Researcher: An aspartate sits midway along one of the target's helices, surrounded by charged neighbours and close to a strand's hydrophobic side chains. The protein is a DUF503 domain-containing protein from Dolosicoccus paucivorans, and the binder is a nanobody, numbered sequentially rather than by an antibody scheme.

Target sequence: MSYVIVTAYEVELYFFESHHLKDKRRVLKSLIQRGRQRFGLSISEVDHLDHWQTGTIGLAIVSNSDSHNERIIDRFLKAIEEWYPVEITKLSRY

Starting nanobody: QVQLQESGGGLVQAGGSLRLSCAASGSSLKIYTWGWYRQAPGKQREFVAISRKKFTSYAGSVKGRFTISRDNAKNTVYLQMNSLEPEDTAVYYCNVPTDDGDYWGQGTQVTVSA

In silico complex, binder last:
């Protein structure tokens, strides 16, 4: 079978220690960079760009396995709530 | 190690309903994410539904007809399938991605007759 499996998610985040847009952007920039470097994700902020306390990221990963992709994404989602002062408030898979 | 067991499949007429279950067993379980997938003969396995913590998401073809839910005390996830169509005919698999590995059940057959 041909097995190029792309898995994509939209993730909405609440930045509960943010008081200014600069606070959110600093945290989100770090979160995005680590998602790319440590988890191999394609990831960007896709909505709420000017909101000081809310951000929405889109992410994707490719491999030959749905379960592999979901495992990596699950690890990332756990990690961001552990490493950053953020809460996931919406999660949608495409 | 985690073992998954699906049940609840069967033969049903179009418009009918089925409820699938997937029970997880094994040591040291902490499962955040559950998925349902399906595979029709000659086709690739496809995403149906996912539950992570309080969040759920569905494939477009089943949205509004299928509902994923779970009972964390029983380590069990459910897929309520309503308004079934012949195109829903497939083997349904549950999946959990864990830090110790990716686990799949053996599958349960769902057949929807016209």

Modeller: That aspartate is D74. Every structure and binding outcome here is computed, not measured. At the start, binder residues T33 and R52 both meet D74, while F55 lies along the target's strand from I88 to L91.

Researcher: What does the substitution T33V do in the nanobody's CDR1?

Modeller: It is expected to give a much weaker binder. Valine matches threonine's size but lacks the hydroxyl that hydrogen-bonds to target D74. No reliable bound arrangement emerges, so blaming that missing bond is an inference.

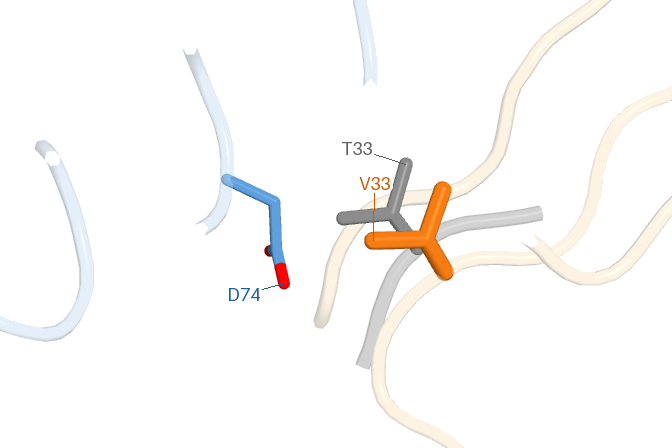
T33V beside D74, with the old side chain gray, the new one orange and target residues blue. Each close-up shows one of several predicted models, with close polar atoms joined by dashes; the text follows the consensus of the predictions, so the two can differ.

Researcher: And R52M, in CDR2?

Modeller: Predicted binding is about the same. Arginine forms a salt bridge with target D74 and touches L77 and L91. Methionine rests against Y9, I73, D74 and L91, perhaps making up for the bridge through packing. The starting sequence remains the working design.

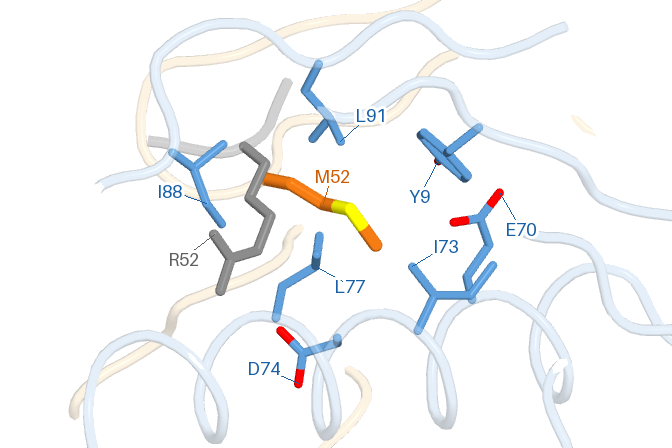
R52M with target Y9, I73, D74, L77 and L91.

Researcher: What about reversing the charge with R52E?

Modeller: A far weaker binder is expected. The complex cannot be placed with confidence. Glutamate would put a negative charge near the target's D74 and E70, which plausibly repel it.

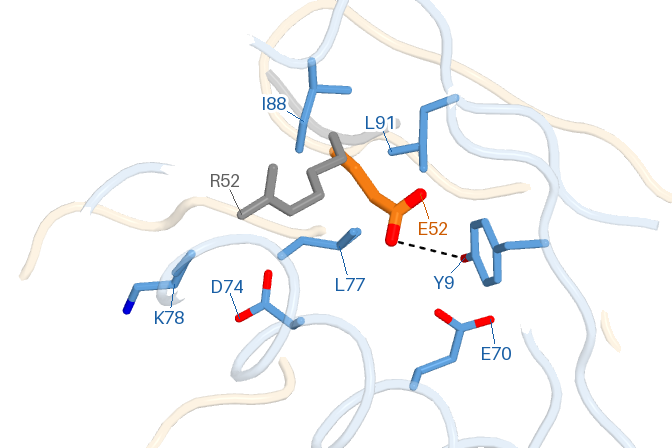
R52E with target E70, D74, L77 and L91.

Researcher: How does R52V fare?

Modeller: It is expected to be a weaker binder. Valine reaches only target L91, giving up the D74 bridge and the L77 contact with little apparent compensation.

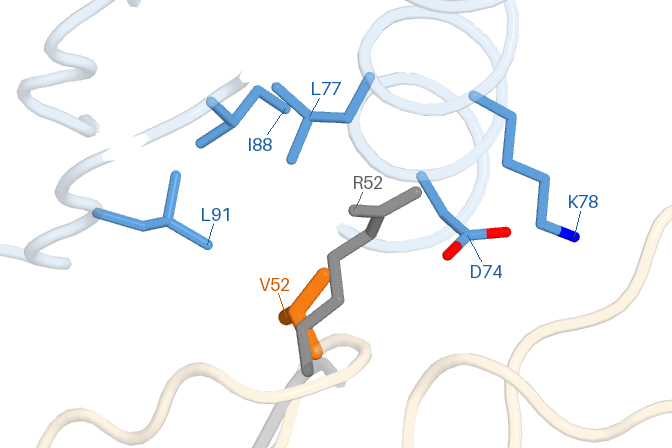
R52V with target D74, L77 and L91.

Researcher: Moving to CDR3, what comes of D99Q?

Modeller: This too is expected to bind more weakly. Aspartate forms salt bridges with target R75 and K78, whereas neutral glutamine merely leans on R75. Losing the charge may explain it, though contacts also shift elsewhere.

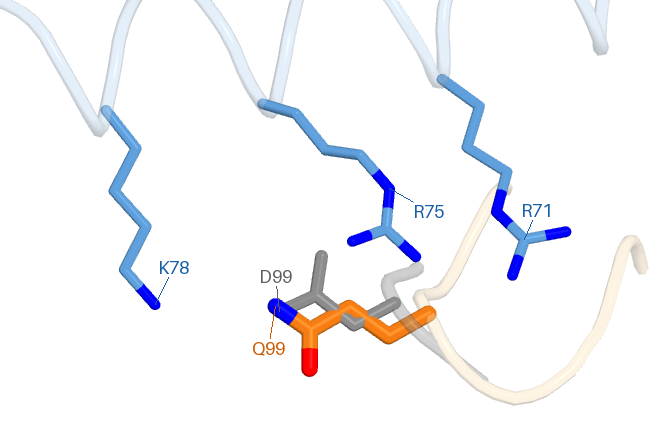
D99Q with target R71, R75 and K78.

Researcher: And the substitution T33I?

Modeller: Expect a much weaker binder. Isoleucine touches target D74 but cannot hydrogen-bond to it, and binder R52 leaves L77 and L91 for Y9 and E70. As with valine, hydrocarbon seems a poor partner for the carboxylate.

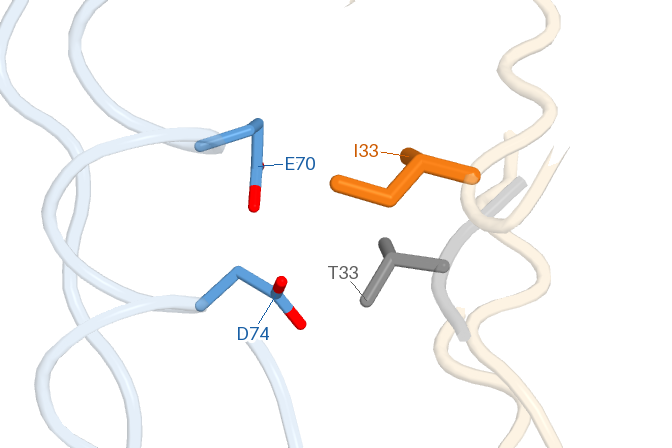
T33I with target E70 and D74.

Researcher: What happens with F55Y in CDR2?

Modeller: The prediction is a far weaker binder. Phenylalanine lies against target I88, T89, K90 and L91, but with tyrosine no dependable complex appears. The added hydroxyl may lack room or a polar partner.

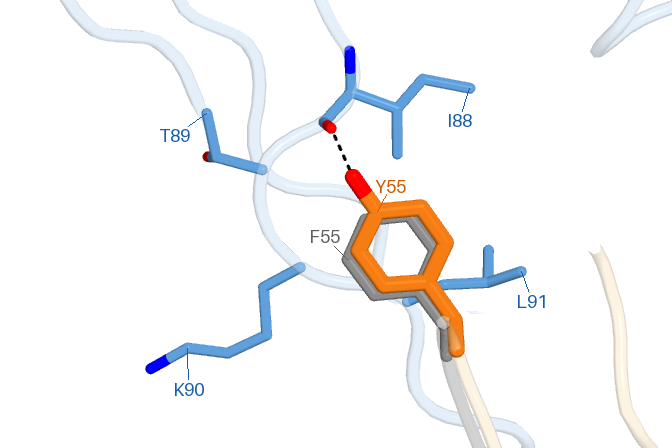
F55Y with target I88, T89, K90 and L91.

Researcher: What does R52H give?

Modeller: A much weaker binder is expected. Histidine keeps the contacts with target L77 and L91 but loses the D74 bridge. Methionine also lacks that bridge, so the contacts do not explain so large a drop.

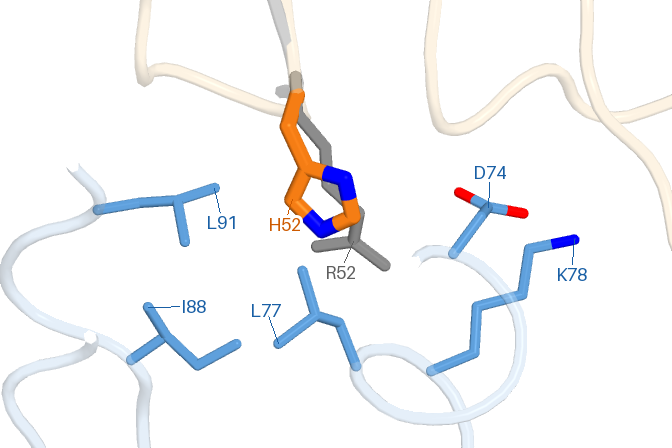
R52H with target D74, L77 and L91.

Researcher: How about L29S in CDR1?

Modeller: It is expected to be a stronger binder, and it becomes the working design. Neither leucine nor serine touches the target consistently, so the effect is presumably indirect, perhaps through loop shape. Binder Y32 gains contact with target D74, and framework Y37 trades its hydrogen bond to R93 for one to D66.

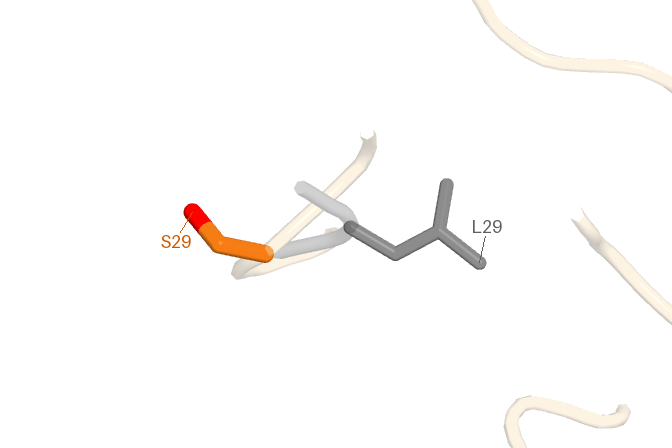
L29S, with no target residue close enough to draw.

Researcher: On that background, what does T33R do?

Modeller: It is expected to make a far weaker binder. Arginine forms a salt bridge with target E70 but abandons D74. All three replacements lose the hydrogen bond to D74, suggesting that threonine's short polar side chain fits this spot particularly well.

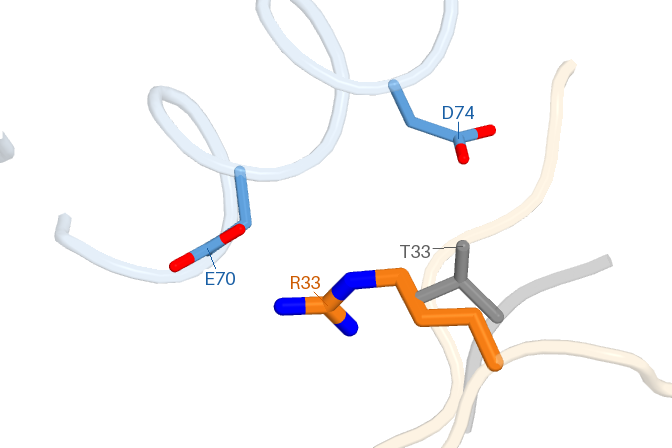
T33R with target E70 and D74.

Researcher: And S28D, also in CDR1?

Modeller: Expected binding is essentially unchanged. Neither residue has a lasting contact with the target, so the new charge has no evident partner.

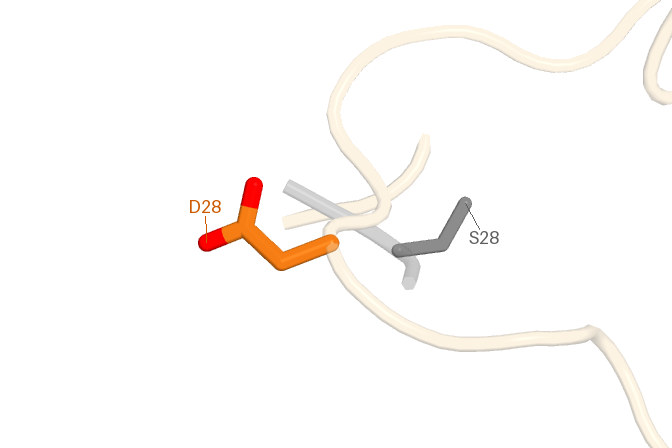
S28D, with the old binder laid onto the new pose and no target residue near enough to draw.

Researcher: What about D99E?

Modeller: It is expected to bind about as well as the working design. Here aspartate only grazes target R75, and glutamate only grazes R71 and R75. The charge is preserved, and the extra length secures no firm contact.

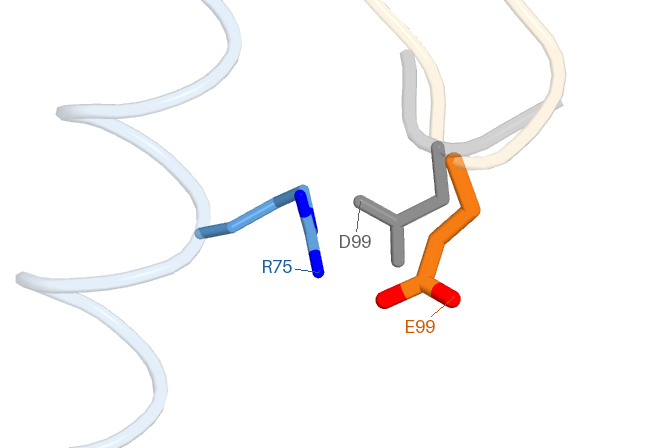
D99E with target R75.

Researcher: Does S28T make a difference?

Modeller: No appreciable change in binding is predicted. Threonine, like serine, makes no sustained contact with the target. The working design still carries only L29S.

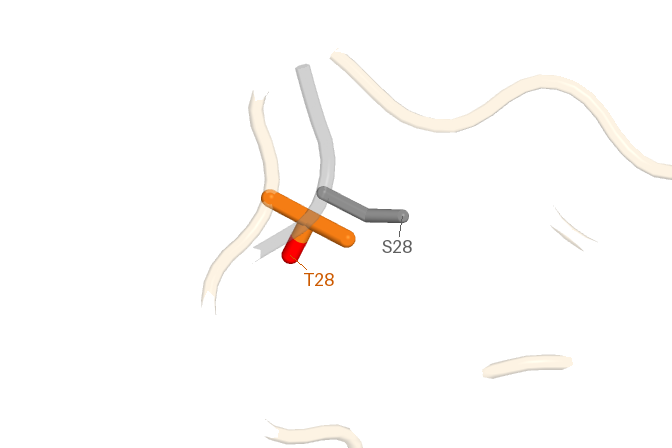
S28T, with no target residue within drawing range.

Researcher: How does the R52Y trial turn out?

Modeller: A weaker binder is expected. In the working design, arginine bridges to target E70 and D74, hydrogen-bonds to Y9, and touches L77 and L91. Tyrosine lies against L77, K78 and L91 and bonds to the K78 backbone, while binder Y32 and Y37 lose contacts with the helix. The gains apparently fail to cover the losses.

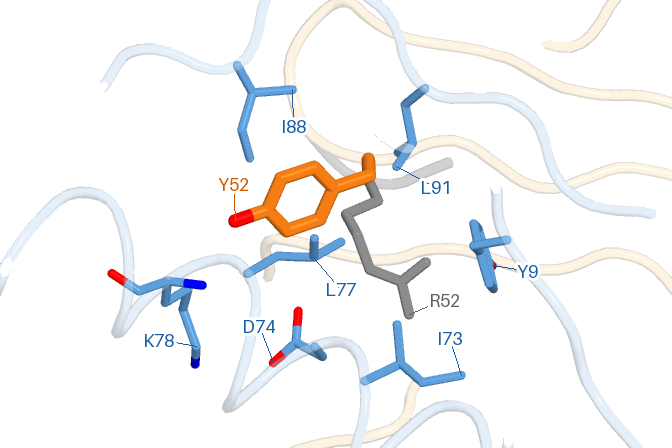
R52Y with target Y9, D74, L77, K78 and L91.

Researcher: What follows from I50A in CDR2?

Modeller: This is expected to be a stronger binder, so the working design becomes L29S+I50A. Isoleucine presses against target E70, while alanine makes no regular contact. Framework F47 now meets E70 and hydrogen-bonds to D66 through its backbone. Removing bulk may let the framework settle closer, although Y37 loses its bond to D66.

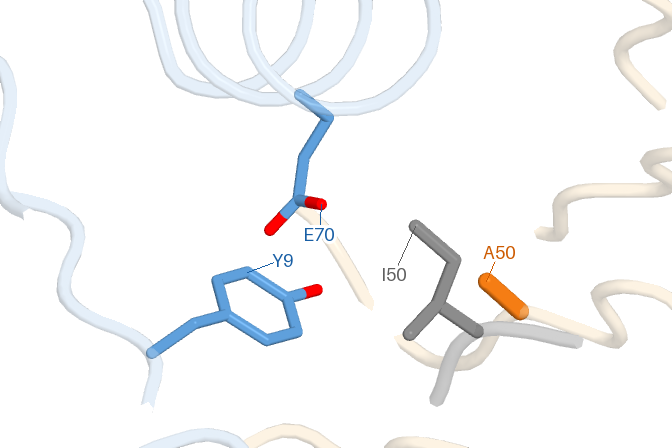
I50A with target Y9 and E70.

Researcher: With both in place, what about R52I?

Modeller: Binding is expected to stay about level. Isoleucine exchanges arginine's links to target Y9, E70 and D74 for contact with L91, and binder S57 picks up a hydrogen bond to Y9. The salt bridges seem replaceable here, but the substitution is not kept.

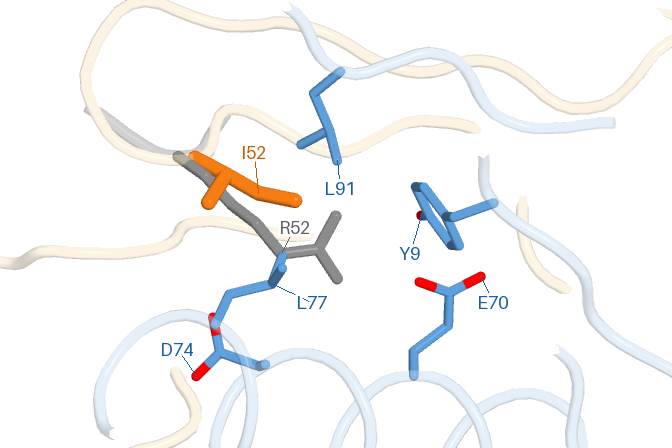
R52I with target Y9, E70, D74 and L91.

Researcher: And R52F?

Modeller: It is expected to be a stronger binder, and it is carried forward. Phenylalanine gives up the same polar links but nestles against target L77, K78, I88 and L91, spanning helix and strand. A nonpolar ring plausibly suits this largely hydrophobic patch. Tyrosine and histidine do not contact I88, but their trials lack I50A, so ring chemistry alone may not explain the difference.

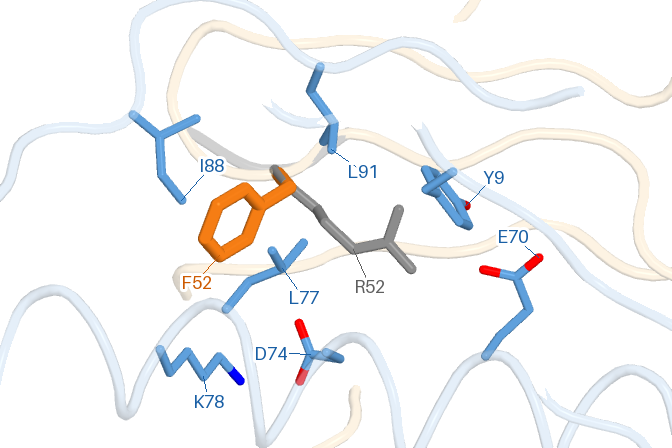
R52F with target D74, L77, K78, I88 and L91.

Researcher: Which design is best overall?

Modeller: L29S+I50A+R52F is expected to be a much stronger binder than the starting nanobody, and its interface is predicted with confidence.

Final sequence: QVQLQESGGGLVQAGGSLRLSCAASGSSSKIYTWGWYRQAPGKQREFVAASFKKFTSYAGSVKGRFTISRDNAKNTVYLQMNSLEPEDTAVYYCNVPTDDGDYWGQGTQVTVSA

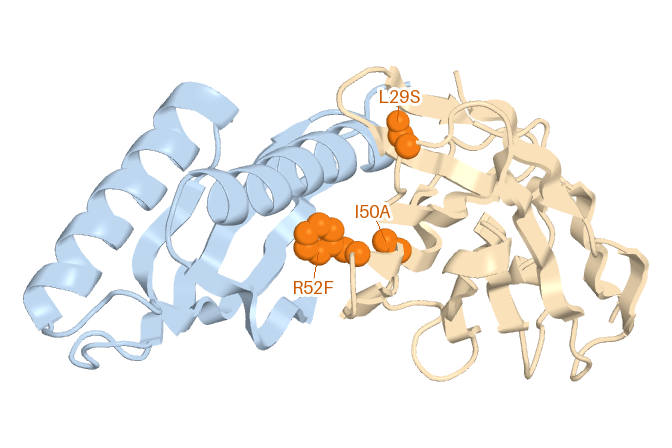
The final complex, with the target pale blue, the binder pale orange and the side chains that differ from the start as orange spheres.

Researcher: So what does this target want from a binder?

Modeller: The predictions favor threonine at binder position 33, hydrogen-bonding to target D74, with phenylalanine at 52 covering the L77, I88 and L91 patch and another at 55 along the strand. They also favor small residues at 29 and 50, probably for indirect reasons, while 28 tolerates both substitutions tried.

Around that core, binder K53 pairs with target E81 and D102 with R71, and framework Y37, F47 and W104 cover the region of D66, S67 and E70, though no trial varies these positions.

The predictions argue against valine, isoleucine or arginine at 33, tyrosine at 55 and, at least in the starting design, removing the negative charge at 99. At 52, they disfavor glutamate and histidine most, and valine and tyrosine as well, in the backgrounds tried.